The target is transcription elongation factor Spt5 from an unclassified Candidatus Micrarchaeota archaeon, possibly a single domain of it.

Target sequence: MFAVYRVTAGQERVVAEILAKKSRTQKLDVFAIAFIDKLNGYLLIEVSDMQIARELGANTNHIKELLRKEVSFDEIKHLLKPATGPAVKIDKGDVVDIVSGPFKNEKGRVLRVDEAKGEITVELIEIAIAVPVTISINNVKLVSKAGAESQT

Starting minibinder: PSELEKFLEELSKILPSGDKLFVYLNPKALKKKRKDVKSIEEVIERFEKIFKKKGIPIYFTFFN

Predicted structure:
């Protein structure tokens, strides 16, 4: 099973090496230790049960806590995502800001979404351009949804 | 597949390109648990290829 330690950010490698040495000296069955460089302050360990994880982390510098439950991959995935909030899907009729390219800082209304290519076709709102523009979905920022937000 | 292989496979699906993954393996403990399973070297070789294709540097270190 995989347990998660919360550790001092930036000390993940040091703690991993301390725990590896401690597992040997205390003869604790630790199978693997892992960390991800962009997931600061967390260390993942594979042990046979949570009691071994508790003993391993006891009195170890830079360990702040052992998370009480095993962490699901959905939770790890959420922690790894950029802090732009939940994934907001851009749909036909939405208003977006263009954040790069020759149309930077222009607003466009989405006419079409090509999810397979990761592109959208927009009609620029403030500039009279003869044809709709196709740009990468990564080069826009949602301004408003066309969909009704129900408010009562 | 072993818990380690399942763990690495699932991480390969969720880690974005450019992240680095550091893995410390205890081969002695893993061999005791996985008496009749693929060697640790085969697991490392497989996942080094998978993560390389995804642009995710993975670093394996053994500890005893």
């Amino acid at each position: 099973m995989f347990a998660v330690y919360r550790v001092t950010a930036g000390q993940e490698r040091v703690v991993a090496e301390i725990l590896a040495k401690k597992s040997r000296t205390q003869k604790l069955d630790v199978f693997a230790i892992a960390f991800i460089d962009k997931l600061n302050g967390y260390l993942l360990i594979e042990v046979s049960d949570m009691q071994i994880a508790r003993e391993l982390g006891a009195n170890t510098n830079h360990i702040k806590e052992l998370l009480r439950k095993e962490v699901s991959f959905d939770e790890i995935k959420h922690l790894l995502k950029p802090a732009t909030g939940p994934a907001v899907k851009i749909d036909k009729g939405d208003v977006v800001d263009i954040v790069s390219g020759p149309f930077k800082n222009e607003k466009g209304r989405v006419l079409r979404v090509d999810e397979a290519k990761g592109e959208i076709t927009v009609e620029l709102i403030e500039i009279a351009i003869a044809v709709p523009v196709t740009i990468s979905i990564n080069n826009v920022k949602l301004v408003s949804k066309a969909g009704a937000e129900s408010q009562t | 597949p072993s818990e380690l292989e399942k763990f690495l496979e699932e991480l390969s699906k969720i880690l974005p390109s450019g992240d680095k993954l550091f893995v410390y393996l205890n081969p002695k403990a893993l061999k005791k648990k996985r008496k009749d399973v693929k060697s640790i070297e085969e697991v490392i070789e497989r996942f080094e290829k998978i993560f390389k294709k995804k642009g995710i540097p993975i670093y394996f270190t053994f500890f005893n």

All structures and outcomes here were computed; none comes from an experiment.

## Mutant 1: F22D

F22, on the binder's first strand, lay against target R13 and F35. With F22D, predicted binding was unchanged. The aspartate kept the backbone hydrogen bonding to target F35 and formed a salt bridge with R13, which may have offset losing the ring.

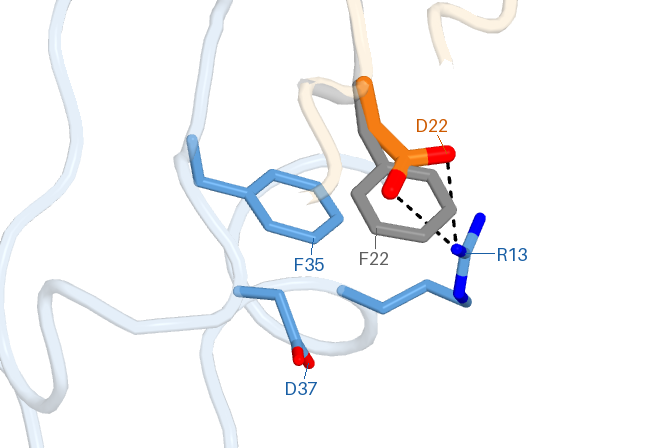
F22D beside target R13, F35 and D37, with the old side chain gray, the new one orange and target residues blue. Each close-up shows one of several predicted models, with close polar atoms joined by dashes; a bond that most other predictions lack is treated as absent in the text.

## Mutant 2: F7Y/I14F

In the binder's first helix, F7 touched target F2, A34, L44 and F73, while I14 touched target I76, K77 and L80. The pair was predicted to be neutral. Y7 retained all its partners but A34, and F14 only K77. New contacts from binder S2 and L4 to target E46 and F2 may have compensated.

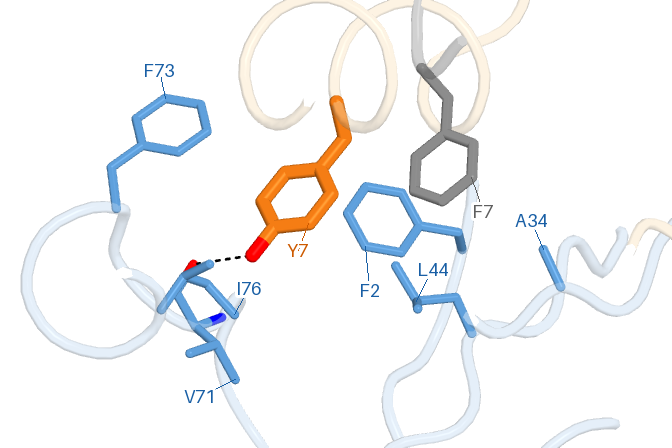
F7Y among target F2, A34, L44 and F73.

## Mutant 3: I14E/F22Y

These mutations replaced binder I14, against target I76, K77 and L80, and binder F22, against target R13 and F35. Predicted binding stayed about level. Y22 reproduced the phenylalanine's contacts. E14 rested on target F73 and K77 and made a salt bridge with the lysine, suggesting that this spot accepts a complementary charge as well as a hydrophobe.

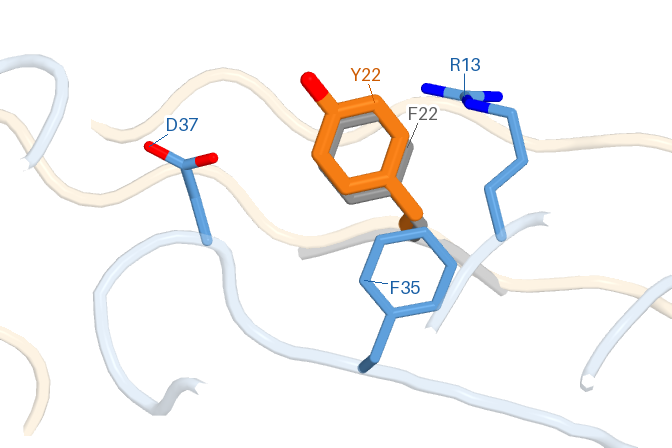
F22Y near target R13, F35 and D37.

## Mutant 4: Y24F

Y24, on the binder's first strand, hydrogen-bonded to target R13 and E17 and touched A16, E17 and I33. Removing its hydroxyl was computed to be neutral. F24 sat against target A16, I33 and F35 and kept the backbone pairing with I33, so the hydroxyl's bonds appeared dispensable.

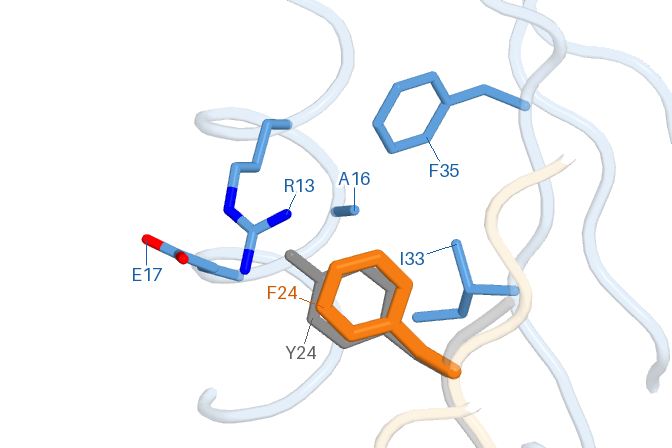
Y24F with target R13, A16, E17, I33 and F35.

## Mutant 5: L15V/A29L

Binder loop residue L15 touched target I36 and L80, and A29, in the second helix, touched target F31. L15V/A29L was neither a better nor a poorer predicted binder. The shorter V15 reached only I36, whereas L29 spread across target D29, V30 and F31. Gains and losses may have cancelled.

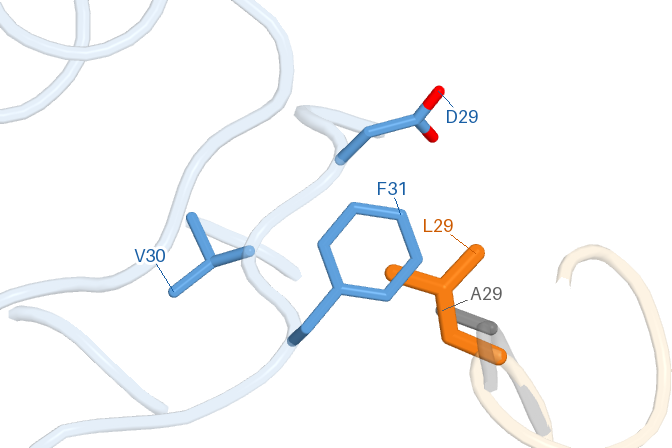
A29L next to target D29, V30 and F31.

## Mutant 6: L30M

L30, in the binder's second helix, leaned on target F31. L30M left predicted binding unchanged. Methionine met the same ring, as one might expect of a similarly sized hydrophobe.

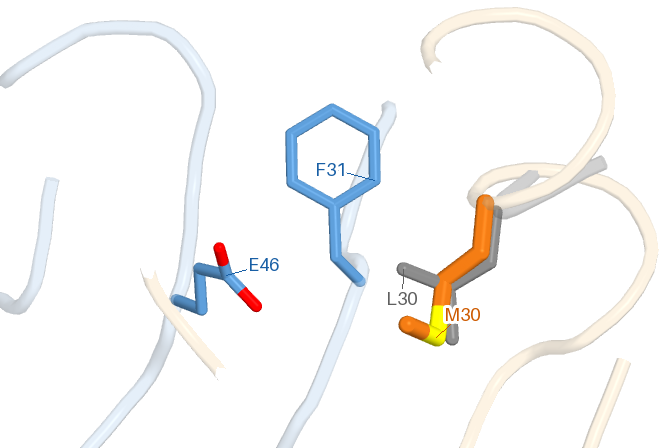
L30M near target F31 and E46.

## Mutant 7: N26W

N26, on the binder's first strand, hydrogen-bonded to the backbone of target V30, and both touched and backbone-paired with target F31. N26W was predicted to be neutral. The tryptophan kept that pairing and covered target A20 and V30 through I33, but binder F63 lost its hold on V30 and I33. One aromatic group seems to have simply displaced another.

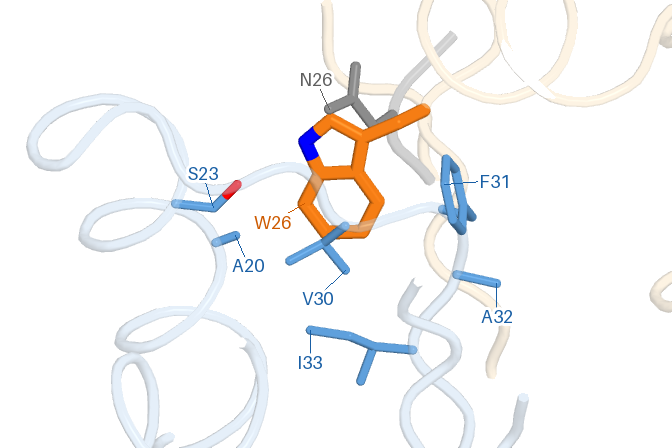
N26W against target A20, V30, F31, A32 and I33.

## Mutant 8: K33R

K33, in the binder's second helix, lay on target F31 and formed a salt bridge with target E46. With K33R, predicted binding was stronger, and this mutant became the running best. Arginine had the same two partners, so the contacts alone did not explain the gain. Its flat guanidinium group may be better suited to engaging a carboxylate beside an aromatic ring.

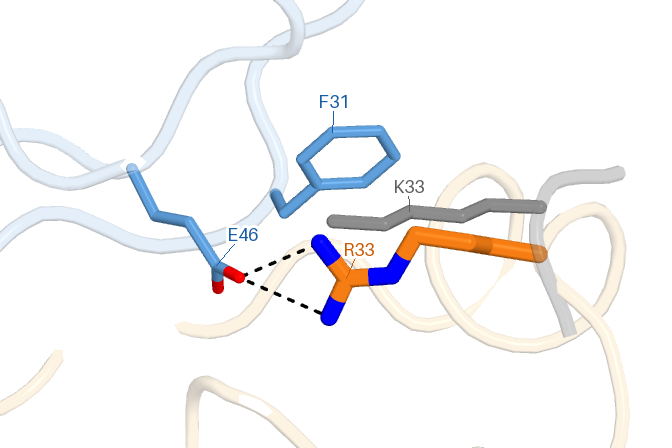
K33R with target F31 and E46.

## Mutant 9: R33D/F63Y

Binder R33 engaged target F31 and E46, and F63, on the second strand, covered target A20, V30 and I33. R33D/F63Y was computed to be strongly unfavorable. D33 made no lasting contact with the target. Y63 still touched A20 and hydrogen-bonded to the V30 backbone, but lost the nonpolar contacts with V30 and I33. Reversing the charge that faced target E46 is a plausible cause, though neither mutation was tested alone.

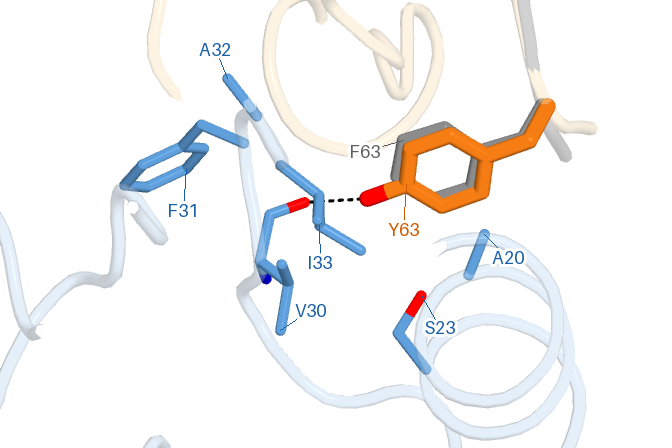
F63Y near target A20, V30 and I33.

## Mutant 10: F7M

In the running best, which carried only K33R, binder F7 touched target F2, L44 and F73. Predicted binding was about the same with F7M. Methionine missed L44 but still reached both phenylalanines, so this nonpolar patch apparently did not require a ring from the binder.

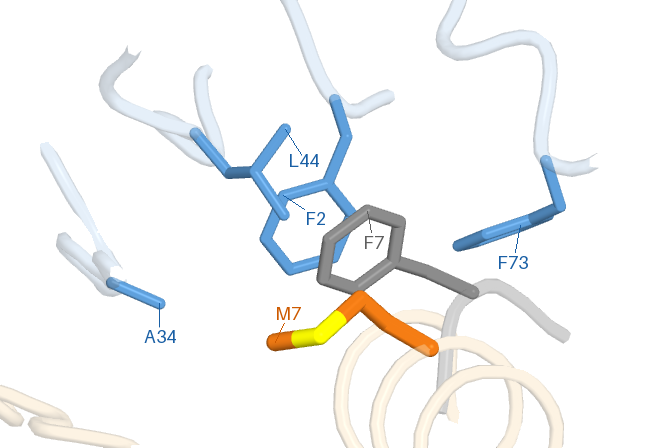
F7M among target F2, A34, L44 and F73.

## Mutant 11: V23T

V23, on the binder's first strand, only grazed target I33 and A34. V23T was predicted to be deleterious. Threonine made the same faint contacts, which left the result unexplained. Possibly its hydroxyl was poorly accommodated in nonpolar surroundings, or unsettled the strand that pairs with the target.

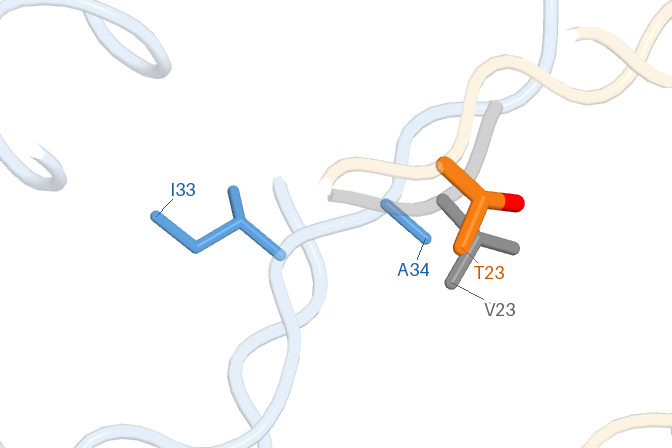
V23T beside target I33 and A34.

## Mutant 12: F7L/P16K

Binder F7 sat on target F2, L44 and F73, while loop residue P16 just brushed target L80. Together, F7L/P16K left predicted binding unchanged. L7 kept all three partners and added target I76, and K16 found no stable partner. As with tyrosine and methionine, a sizeable hydrophobic group seemed sufficient at position 7.

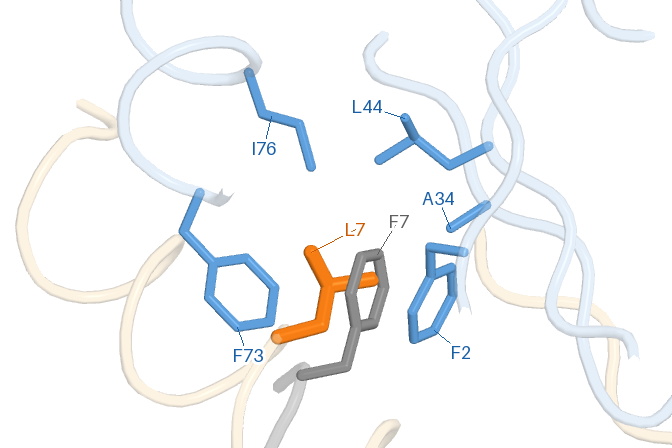
F7L with target F2, L44, F73 and I76.

## Mutant 13: E3P/D19A

E3, near the start of the binder's first helix, hydrogen-bonded to the backbone of target M1 but lay close to the acidic target E46. Binder loop residue D19 touched target I36 and formed a salt bridge with K38, yet also neighbored the acidic D37.

E3P/D19A was a better predicted binder and joined K33R in the running best. P3 made only glancing contact with target F2 and E46, and A19 rested on K38. Relief of charge repulsion probably outweighed the lost polar bonds, although the credit cannot be divided between the two mutations.

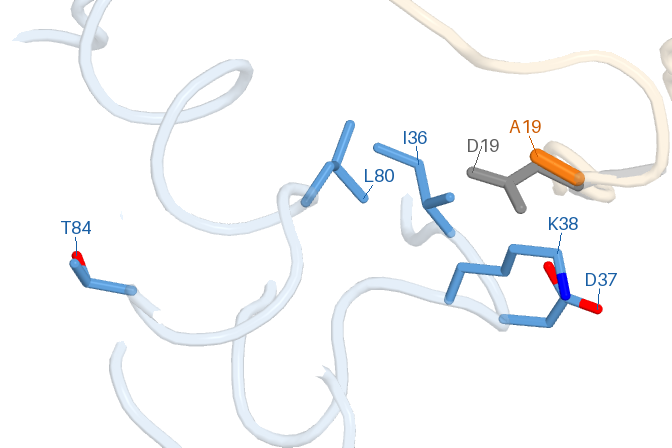
D19A near target I36, D37 and K38.

## Mutant 14: L25M/R33P

L25, on the binder's first strand, lightly touched target F31 and A32, while binder R33 held target F31 and E46. With L25M/R33P, predicted binding was much weaker. M25 still brushed F31, but P33 had no steady partner. Proline removed the salt bridge and could also have disrupted the second helix. That would fit the result with R33D/F63Y, but a contribution from L25M cannot be excluded.

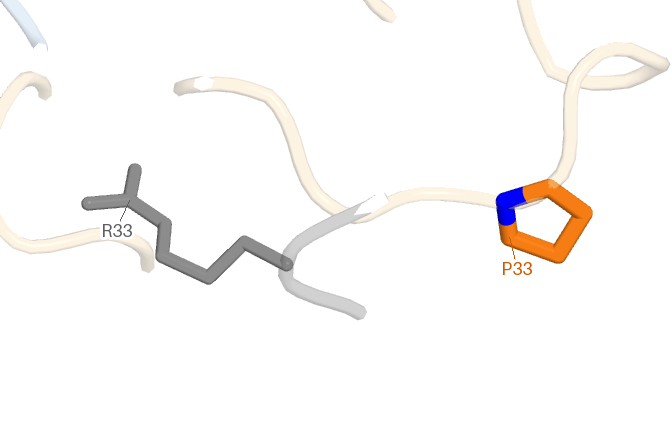
R33P, with the old binder superimposed on the new pose and no target residue near enough to draw.

## Mutant 15: L30M

Binder L30 still leaned on target F31, and L30M was now tried on top of E3P/D19A/K33R. It was again predicted to be neutral. M30 preserved the contact, and a salt bridge appeared between binder K32 and target D29 without evident benefit. Leucine and methionine looked interchangeable here.

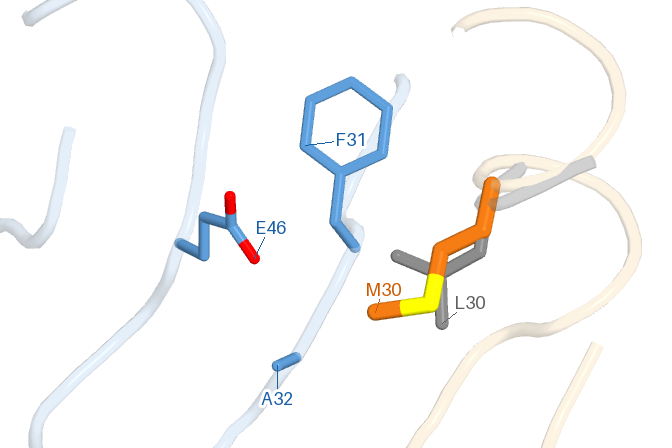
L30M near target F31, A32 and E46.

## Mutant 16: P57D

P57, on the binder's second strand, had no consistent contact with the target. P57D was computed to be favorable and was carried forward. D57 had no such contact either, so the effect was presumably indirect. Elsewhere, binder L15, P16 and L21 gained contacts with target L80, A83 and I36, respectively, while binder A19 lost target K38. Removing a proline from the strand may have let the binder settle differently.

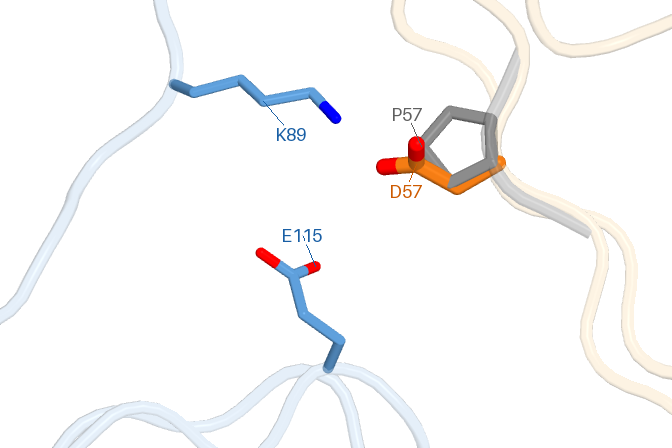
P57D with target K89 and E115, the old binder superimposed on the new pose.

## Overall design and lessons

The best design overall was E3P/D19A/K33R/P57D. It was a far better predicted binder than the starting design, with a confidently modelled interface.

Final sequence: PSPLEKFLEELSKILPSGAKLFVYLNPKALKKRRKDVKSIEEVIERFEKIFKKKGIDIYFTFFN

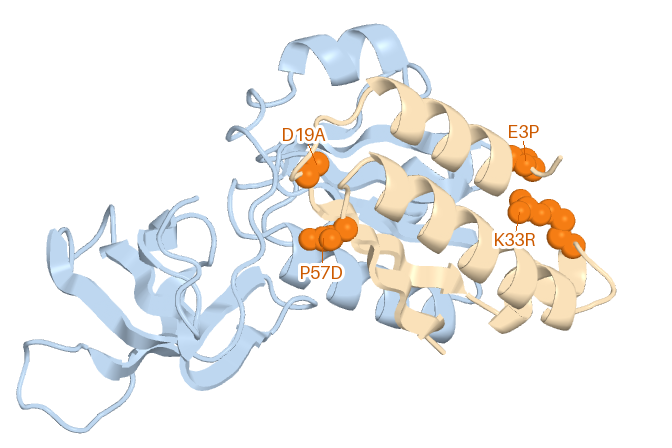
The final complex, with the target pale blue, the binder pale orange and side chains that differ from the start as orange spheres.

The predictions favor a binder that pairs a strand with the target, here through backbone hydrogen bonds from binder positions 20, 22, 24 and 26 to target D37, F35, I33 and F31. Side chains at 22, 24 and 26 tolerated the changes tried, but position 23 preferred valine to threonine.

Beside that strand, the predictions support a sizeable hydrophobe at binder position 7 (F, Y, M or L) against target F2 and F73. Binder L11, I14 and L15 extended this cover over target I36, F73, I76 and L80, though position 14 also accepted glutamate near target K77. Binder A29 and leucine or methionine at 30 flanked target F31, and F63 covered target A20, V30 and I33. Extra bulk at 26 or 29 brought no predicted gain.

The clearest computed preference was for a long, positive side chain at binder position 33, arginine over lysine, facing target F31 and E46. The predictions argue against aspartate or proline there, and against acidic binder residues beside target E46 and D37, although both warnings rest on double mutants. They also favor aspartate over proline at binder position 57, even without direct contact with the target.